Designing a nanobody against a Barnesiella intestinihominis sorting-domain protein

How does a protein loop grip a strand whose side chains are oily, polar and charged in close succession? Backbone groups need hydrogen-bond partners, nonpolar groups need cover, and charges are costly to take out of water. That is the problem at this site on the T9SS type A sorting domain-containing protein of Barnesiella intestinihominis. All structures and binding outcomes here are computed, not measured.

Target sequence: MRIYPTTVSGELFVCGAESPIYICNLAGHIVSIIDTTEEITVVDMSRLVAGVYLVRTGDKVVRLVKL

Starting nanobody: QVQLVESGGGLVQAGDSLRLSCAASGRTPKIHSDGWFRQALGKEREFVAVILGGSGSTYYTDSVKGRFTISRDNAKNTVYLQMNSLKPEDTAVYYCARVPYRGGQVIPDADYFDYWGQGTQVTVSS

This is the structural model for those sequences.
Amino acid sequence: MRIYPTTVSGELFVCGAESPIYICNLAGHIVSIIDTTEEITVVDMSRLVAGVYLVRTGDKVVRLVKL
Amino acid sequence: QVQLVESGGGLVQAGDSLRLSCAASGRTPKIHSDGWFRQALGKEREFVAVILGGSGSTYYTDSVKGRFTISRDNAKNTVYLQMNSLKPEDTAVYYCARVPYRGGQVIPDADYFDYWGQGTQVTVSS
């Protein structure tokens, strides 16, 4: 799994993810759920407050920063 | 325009089960995600469960995980919430909600959903 950009304001692109994709805050709360059938998944980050988030898919976790 | 109507609420004892139904009528997006929210007296409406458009993947708030099951029958345009092992803290008005497909993404927040039912009361006595 790869994500870009890792510092994001609008759209996050997630490659090679298993469905579903969870966006979690650092407290462990799920703040977005994404179902994907695509090779590259576009995630709308614009409704989330600025901060650090974890992108979870399957057993993989990647950190990202929302501006 | 879509109309959502909940049914199946009632008064039950702790440990009982209930099945809520949410029948949709009118014009609705072909692909949509559906959720259940609840509002206890004096509290804000909180997320309970969602079933995503596309794959049909489900997510639950922690307090109901393992006890509640959301499902959907697309032929009947109906969404269900099977509630097992009910507790007094599950007492609330339960609302179904719907949002059009948005790339398979759902934010489990009431402000994210576009269409709402009128609610059905669930009361669980101890």

Numbering runs sequentially along each chain, not by an antibody scheme. Mutations always belong to the binder, and each candidate is built on the current lead, initially the starting design. In that design, the binder's CDR3 loop pairs its Gly104 and Val106 with the backbone of target Asp35 and Ile33, while CDR2 lies against the neighbouring side chains.

1. Q: Are V50T and L52A in CDR2 likely to make the binder stickier?

A: No, likely far less sticky. Binder Val50 grazes target Ile33, and binder Leu52 rests against target Asp35. Making one polar and shortening the other leaves no reliable model of the complex. Lost nonpolar cover is a plausible cause, though the two mutations cannot be separated.

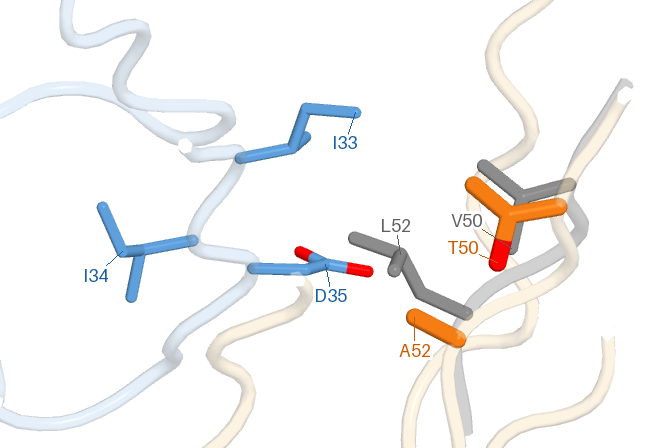
L52A and V50T with target Ile33, Ile34 and Asp35; in the close-ups, old side chains are gray, new ones orange and target residues blue. Dashes in these pictures mark polar contacts in a single prediction; the text follows the consensus of the predictions, so the two can differ.

2. Q: Following V50R and Y59V in CDR2, how does the binder compare with the current lead?

A: It is predicted to bind much worse. Binder Tyr59 spreads over target Tyr22, Ile30 and Ile33, a reach that valine lacks, and arginine at 50 would bring charge near that same isoleucine 33. Either could hurt, but no convincing placement emerges to tell us which.

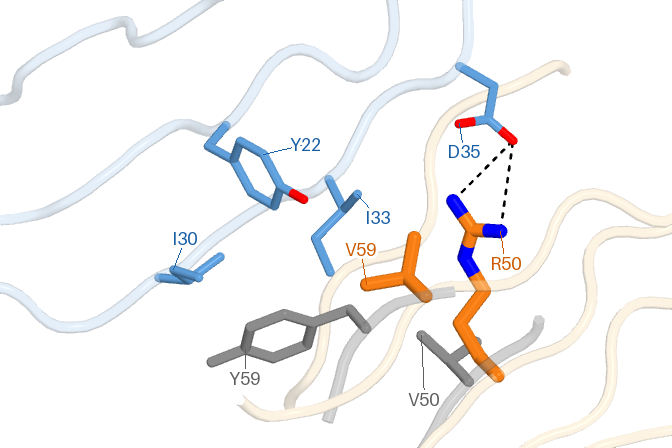
Y59V and V50R with target Tyr22, Ile30, Ile33 and Asp35.

3. Q: What is your best estimate for Q105R, I107F and P108Y in CDR3: do they strengthen, weaken or preserve binding?

A: They weaken it greatly, by this estimate. Binder Gln105 hydrogen-bonds to target Ser32 and the Asp44 backbone while lying against Ile34 and Asp44. Binder Ile107 and Pro108 touch target Arg47 and Val31, respectively. Enlarging all three may crowd the strand, although the model is too uncertain to show it.

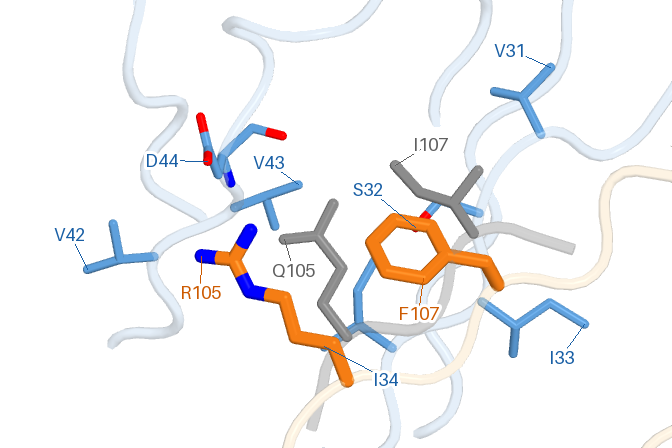
Q105R and I107F with target Val31 to Ile34 and Val42 to Asp44.

4. Q: Is complex formation favoured or disfavoured by S55D in CDR2 and Y112Q in CDR3?

A: Strongly disfavoured in the prediction, with no dependable bound arrangement. Binder Ser55 hydrogen-bonds to target Asp35, so aspartate here would set acid against acid. Glutamine also removes the ring that binder Tyr112 lays on target Arg47.

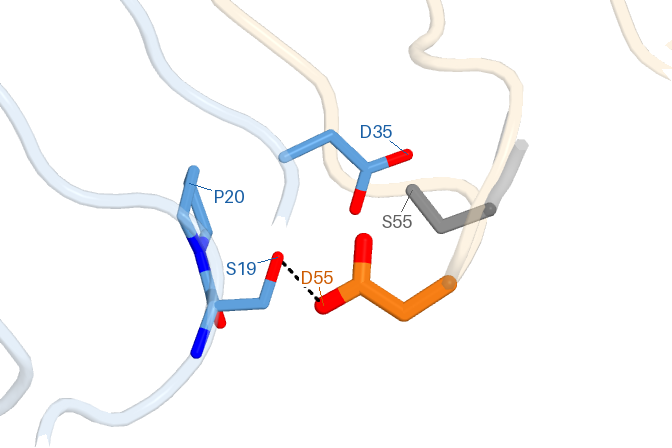
S55D with target Ser19, Pro20 and Asp35.

5. Q: Should we expect a stickier binder from Q105N and P108G in CDR3?

A: No, likely much less sticky, and the binder finds no clear position. Asparagine keeps the amide of Gln105 but may be too short to span target Ser32 and Asp44. Glycine gives up the proline's contact with target Val31 and probably loosens the loop.

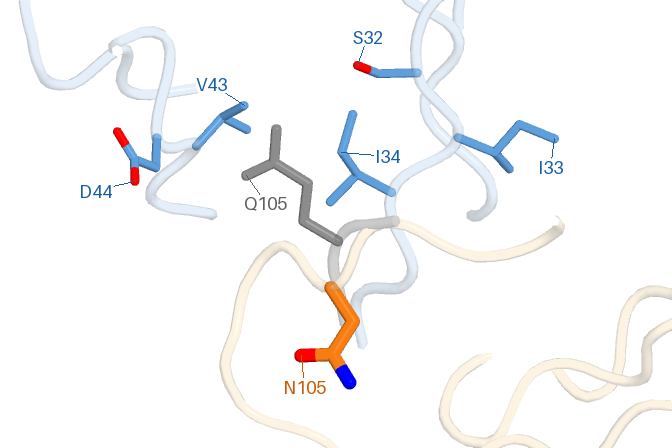
Q105N with target Ser32, Ile33, Ile34, Val43 and Asp44.

6. Q: How does a candidate with Y59W in CDR2, plus R102Y and D111L in CDR3, compare with the current lead?

A: It binds worse in the prediction. Binder Trp59 covers target Tyr22, Ile30 and Ile33, just as tyrosine does. Binder Tyr102 removes a positive charge near target Arg47 but makes no lasting contact, and Leu111 loses the aspartate's faint touch on that arginine. Relieving a repulsion might be expected to help, so these contacts leave the decline largely unexplained.

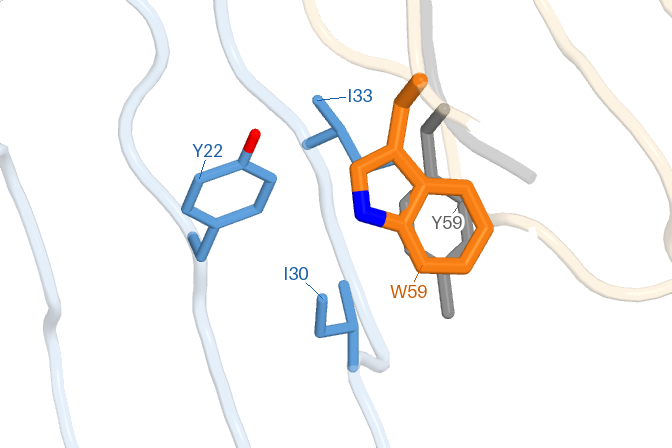
Y59W with target Tyr22, Ile30 and Ile33.

7. Q: Would you estimate that S55A in CDR2 and Y112R in CDR3 strengthen, weaken or preserve binding?

A: They weaken it, by this estimate. Binder Ala55 keeps only a backbone hydrogen bond to target Asp35, though the backbones of binder Gly56 and Ser57 now join in and Leu52 reaches target Ile34. Meanwhile, binder Arg112 faces target Arg47, and binder Ile107 and Pro108 lose their hold on Arg47 and Val31. Repulsion may be pushing that end of CDR3 away.

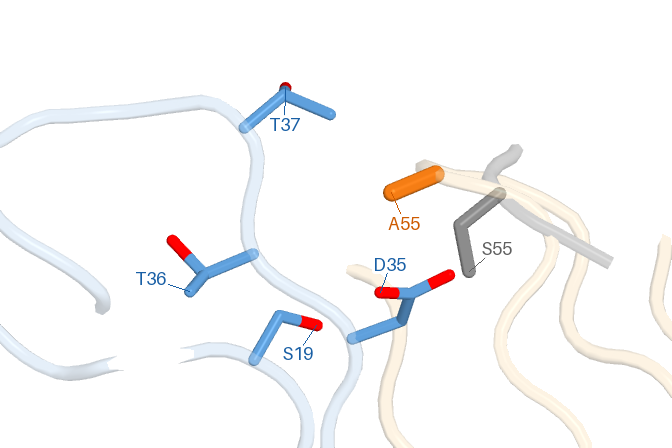
S55A with target Ser19, Asp35, Thr36 and Thr37.

8. Q: Do L52R and S55T in CDR2 favour or disfavour the complex?

A: They are computed to disfavour it heavily. Binder Leu52 and Ser55 both meet target Asp35, and on paper arginine offers a salt bridge while threonine keeps the hydroxyl. Yet no credible complex forms in the model, perhaps because the extra length or branching fits poorly.

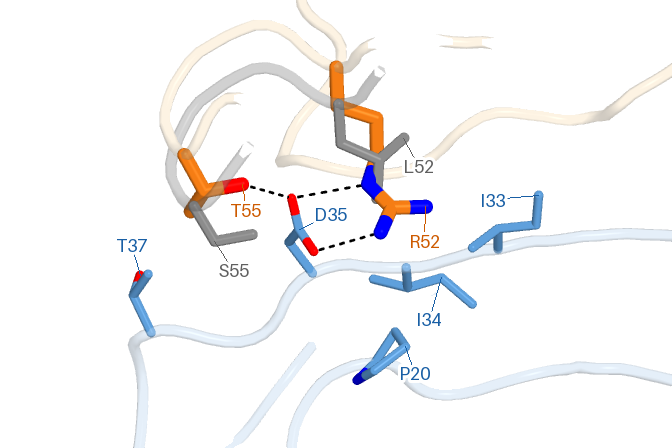
L52R and S55T with target Pro20, Ile33, Ile34, Asp35 and Thr37.

9. Q: Are G56T in CDR2 and G103A in CDR3 likely to add stickiness?

A: No, the binder is likely less sticky. Binder Gly56 brushes target Asp35, and Gly103 brushes Ile34 and Asp35. Afterwards, only a light touch from Ala103 on target Ile34 remains. Such small changes explain little; the loops may need backbone shapes that glycine allows.

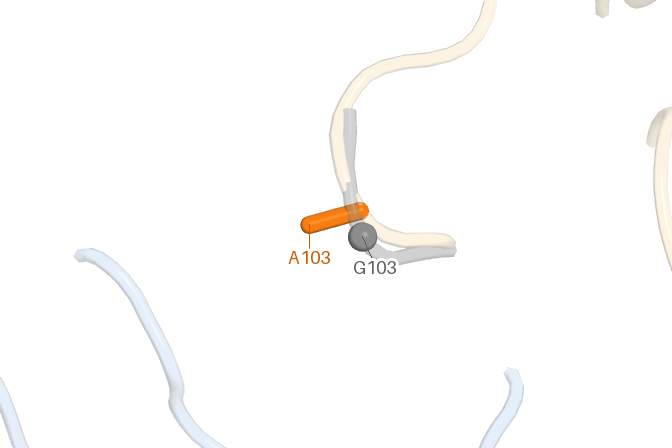
G103A, with no target residue close enough to be drawn.

10. Q: Following S55A and S57N in CDR2, how does binding compare with the current lead?

A: It is predicted to be comparable, and the lead is retained. Binder Ala55 lets go of target Asp35, but Asn57 packs against it and hydrogen-bonds to it, where serine only skimmed Ser19 and Asp35. One donor seems to replace another. Since S55A is tolerated here, Y112R becomes the likelier culprit in candidate 7.

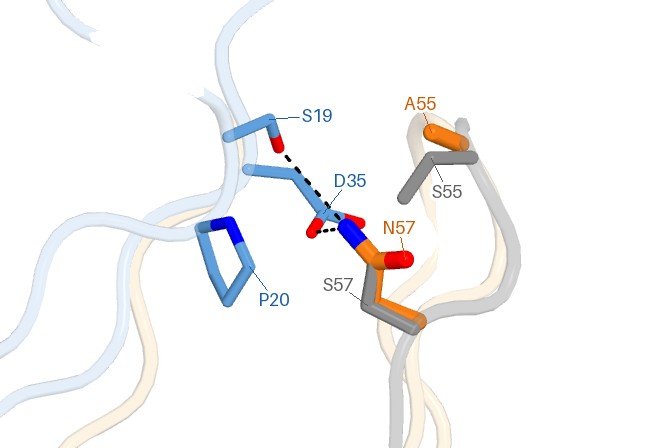
S57N and S55A with target Ser19, Pro20 and Asp35.

11. Q: What is your estimate of the effect of I107V and Y112I, in CDR3, on binding?

A: They weaken it sharply, by this estimate, leaving no trustworthy arrangement. Binder Ile107 and Tyr112 both lean on target Arg47. Shortening one and removing the other's flat ring probably leaves that arginine poorly supported.

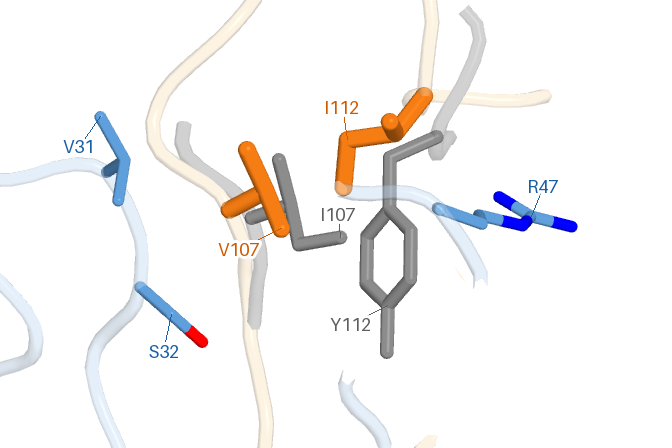
I107V and Y112I with target Val31, Ser32 and Arg47.

12. Q: Is complex formation favoured or disfavoured by S55E in CDR2 and Q105D in CDR3?

A: Greatly disfavoured in the model, which cannot settle on a placement. Binder Ser55 and Gln105 offer neutral hydrogen bonds at target Asp35 and Asp44. The replacements lack side-chain donors and would put negative charge beside each aspartate, so repulsion is a reasonable inference.

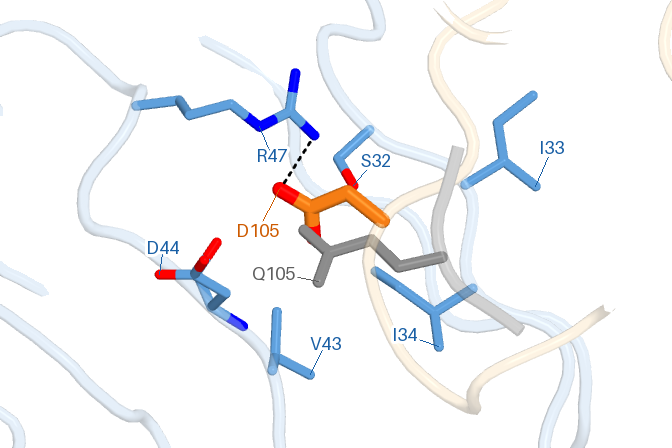
Q105D with target Ser32, Ile33, Ile34, Val43, Asp44 and Arg47.

13. Q: Are G53S in CDR2 and G103E in CDR3 likely to make the binder stickier?

A: No, likely far less sticky, with no well-defined complex. Both binder glycines lie at the fringe of target Asp35, and Gly103 also skirts Ile34. Side chains may distort the loops, as suspected in candidate 9, and glutamate adds an acid near Asp35.

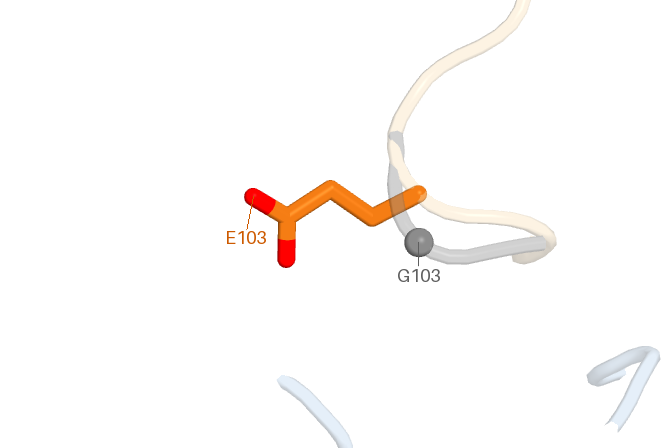
G103E, with no target residue near enough to appear.

14. Q: With L52P, T58I and Y59G in CDR2, how does the binder compare with the current lead?

A: It is expected to bind far worse, and its position is unresolved. Binder Thr58 only grazes target Tyr22, but the other mutations remove the leucine against target Asp35 and the ring over Tyr22, Ile30 and Ile33. Proline may also bend the backbone.

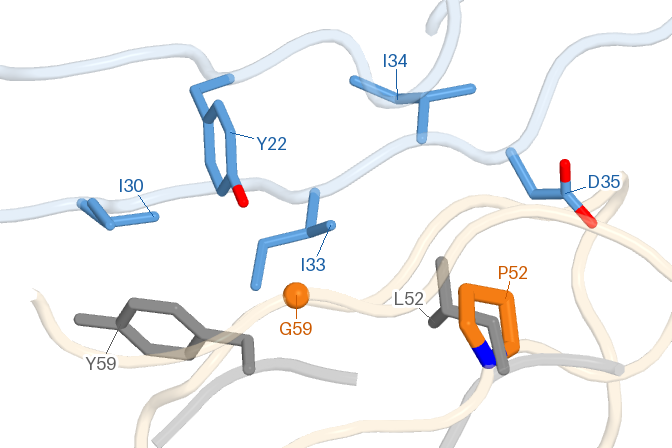
Y59G and L52P with target Tyr22, Ile30, Ile33, Ile34 and Asp35.

15. Q: Would you estimate that I31K in CDR1 and L52F in CDR2 strengthen, weaken or preserve binding?

A: They strengthen it, by this estimate, and this candidate becomes the current lead. Binder Phe52 keeps the contact with target Asp35 and extends onto Ile33, although binder Ser55 loses its backbone hydrogen bond to Asp35. Binder position 31 makes no stable contact before or after. The ring's wider nonpolar cover is thus the likelier cause, though it is not tested alone.

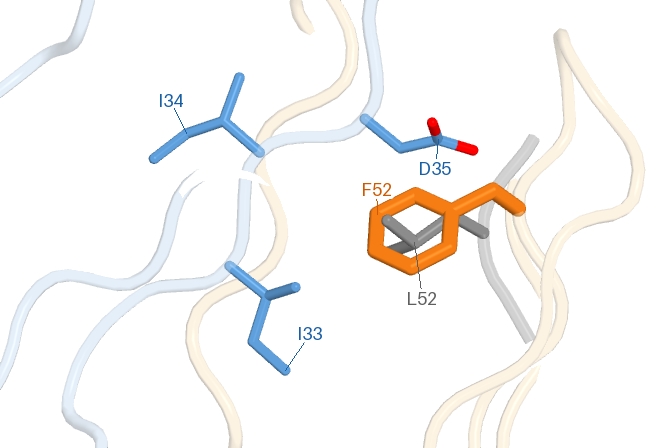
L52F with target Ile33, Ile34 and Asp35.

16. Q: Do I107L, P108L and F113W in CDR3 favour or disfavour the complex?

A: They favour it in the prediction, and all three are carried forward. Proline has no backbone NH, whereas binder Leu108 has one; it now pairs with the backbone of target Val31 and packs against Ile30, Val31 and Ile33. Binder Leu107 touches target Ser32 as well as Arg47, and Val106 gains a backbone hydrogen bond to Ser32. Binder Tyr59 shifts from target Tyr22 and Ile30 toward Pro20 and hydrogen-bonds to Asp35, while position 113 stays out of contact. Longer strand pairing plausibly explains the gain, but no mutation is isolated.

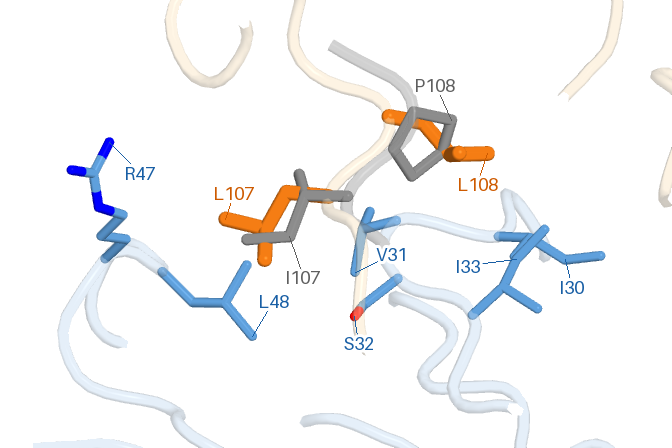
P108L and I107L with target Ile30 to Ile33, Arg47 and Leu48.

17. Q: Are Q105R and L107T in CDR3 likely to give a stickier binder?

A: No, likely much less sticky, with no reliable placement. Arginine might seem to suit target Asp44, but it replaces the binder glutamine that bridges target Ser32 and the Asp44 backbone. Threonine shortens the side chain lying on target Ser32 and Arg47. This pair alone cannot assign the blame.

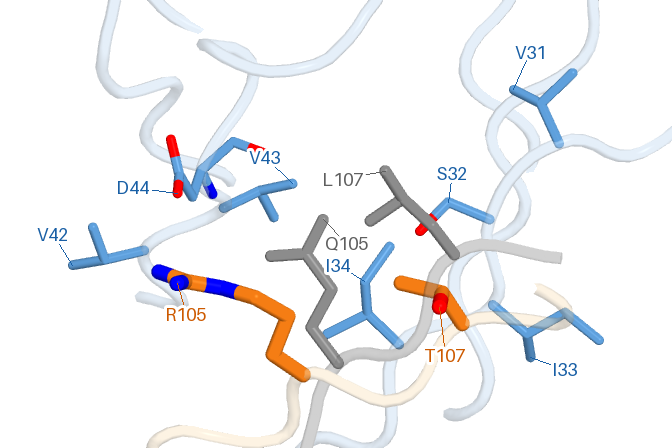
Q105R and L107T with target Val31 to Ile34 and Val42 to Asp44.

18. Q: Following S57L in CDR2 and L107T in CDR3, how does the binder compare with the current lead?

A: It is predicted to bind better and takes over as the current lead. Binder Leu57 packs against target Pro20 and Asp35, where serine hardly reached Asp35. Binder Thr107 trades its predecessor's packing for a hydrogen bond to target Ser32. Binder Tyr59 returns to target Ile30, releasing Pro20 and Asp35. Because L107T is accommodated here, Q105R probably causes the loss in candidate 17.

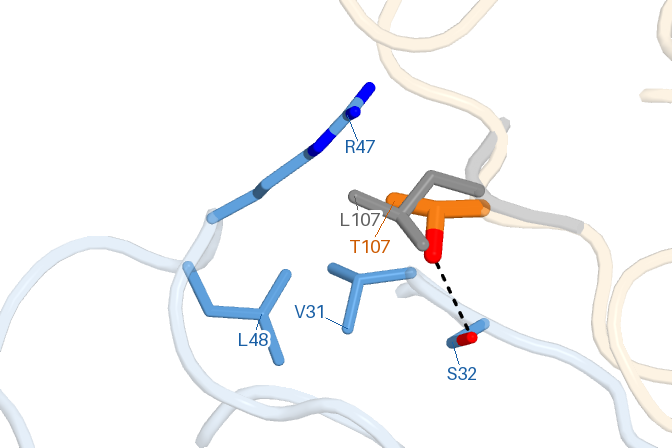
L107T with target Val31, Ser32, Arg47 and Leu48.

19. Q: What is your best estimate for binding with Y59N in CDR2, plus G104N and Y112W in CDR3?

A: They preserve it, by this estimate, and are not adopted. Binder Asn59 holds target Ile33 but loses Ile30. Binder Asn104 keeps its backbone pairing with target Asp35 and adds a side-chain hydrogen bond to that backbone, while Trp112 covers Asp44 as well as Arg47. Binder Arg102 is no longer near target Arg47, but Thr107 loses its bond to Ser32. Gains and losses appear to cancel.

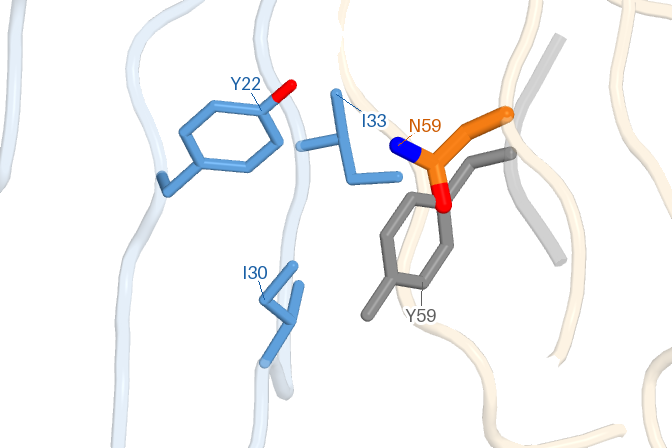
Y59N with target Tyr22, Ile30 and Ile33.

The best design overall is candidate 18, which differs from the start by I31K, L52F, S57L, I107T, P108L and F113W. It is predicted to bind far better than the starting nanobody, and its interface is modelled with confidence.

Final sequence: QVQLVESGGGLVQAGDSLRLSCAASGRTPKKHSDGWFRQALGKEREFVAVIFGGSGLTYYTDSVKGRFTISRDNAKNTVYLQMNSLKPEDTAVYYCARVPYRGGQVTLDADYWDYWGQGTQVTVSS

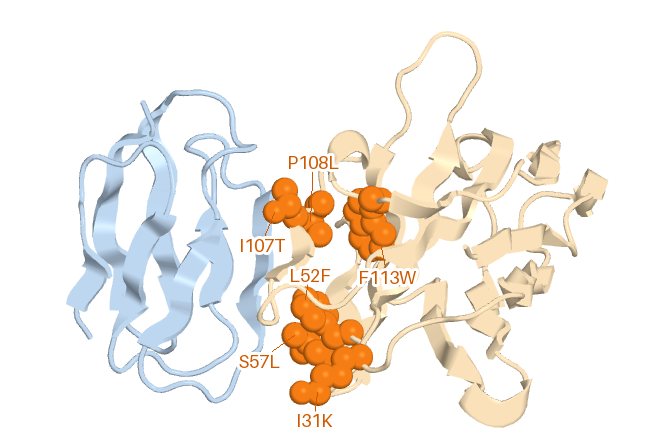
The whole final complex, with the target pale blue, the binder pale orange and side chains that differ from the start as orange spheres.

What, then, does this target want? The predictions favour a CDR3 that pairs with the target strand, using the backbones of binder positions 104, 106 and 108 against target Asp35, Ile33 and Val31. Leucine at 108 supplies both a backbone donor and cover for target Ile30 and Val31. Glutamine at 105 has the length and neutral amide to link target Ser32 and Asp44, and every candidate that replaces it fares much worse. Position 107 accepts leucine or a hydrogen-bonding threonine, while an aromatic ring at 112 suits target Arg47.

In CDR2, the predictions favour phenylalanine at 52 and leucine at 57 over target Ile33, Asp35 and Pro20, with a small neutral donor such as Ser55 beside Asp35. Tyrosine at 59 covers target Ile30 and Ile33, though asparagine is tolerated alongside other changes.

They argue against acids facing target Asp35 or Asp44, arginine at binder 52, 105 or 112, shrinking position 52, and replacing the glycines at 53, 56 and 103. Because every candidate combines mutations, each of these preferences remains an inference.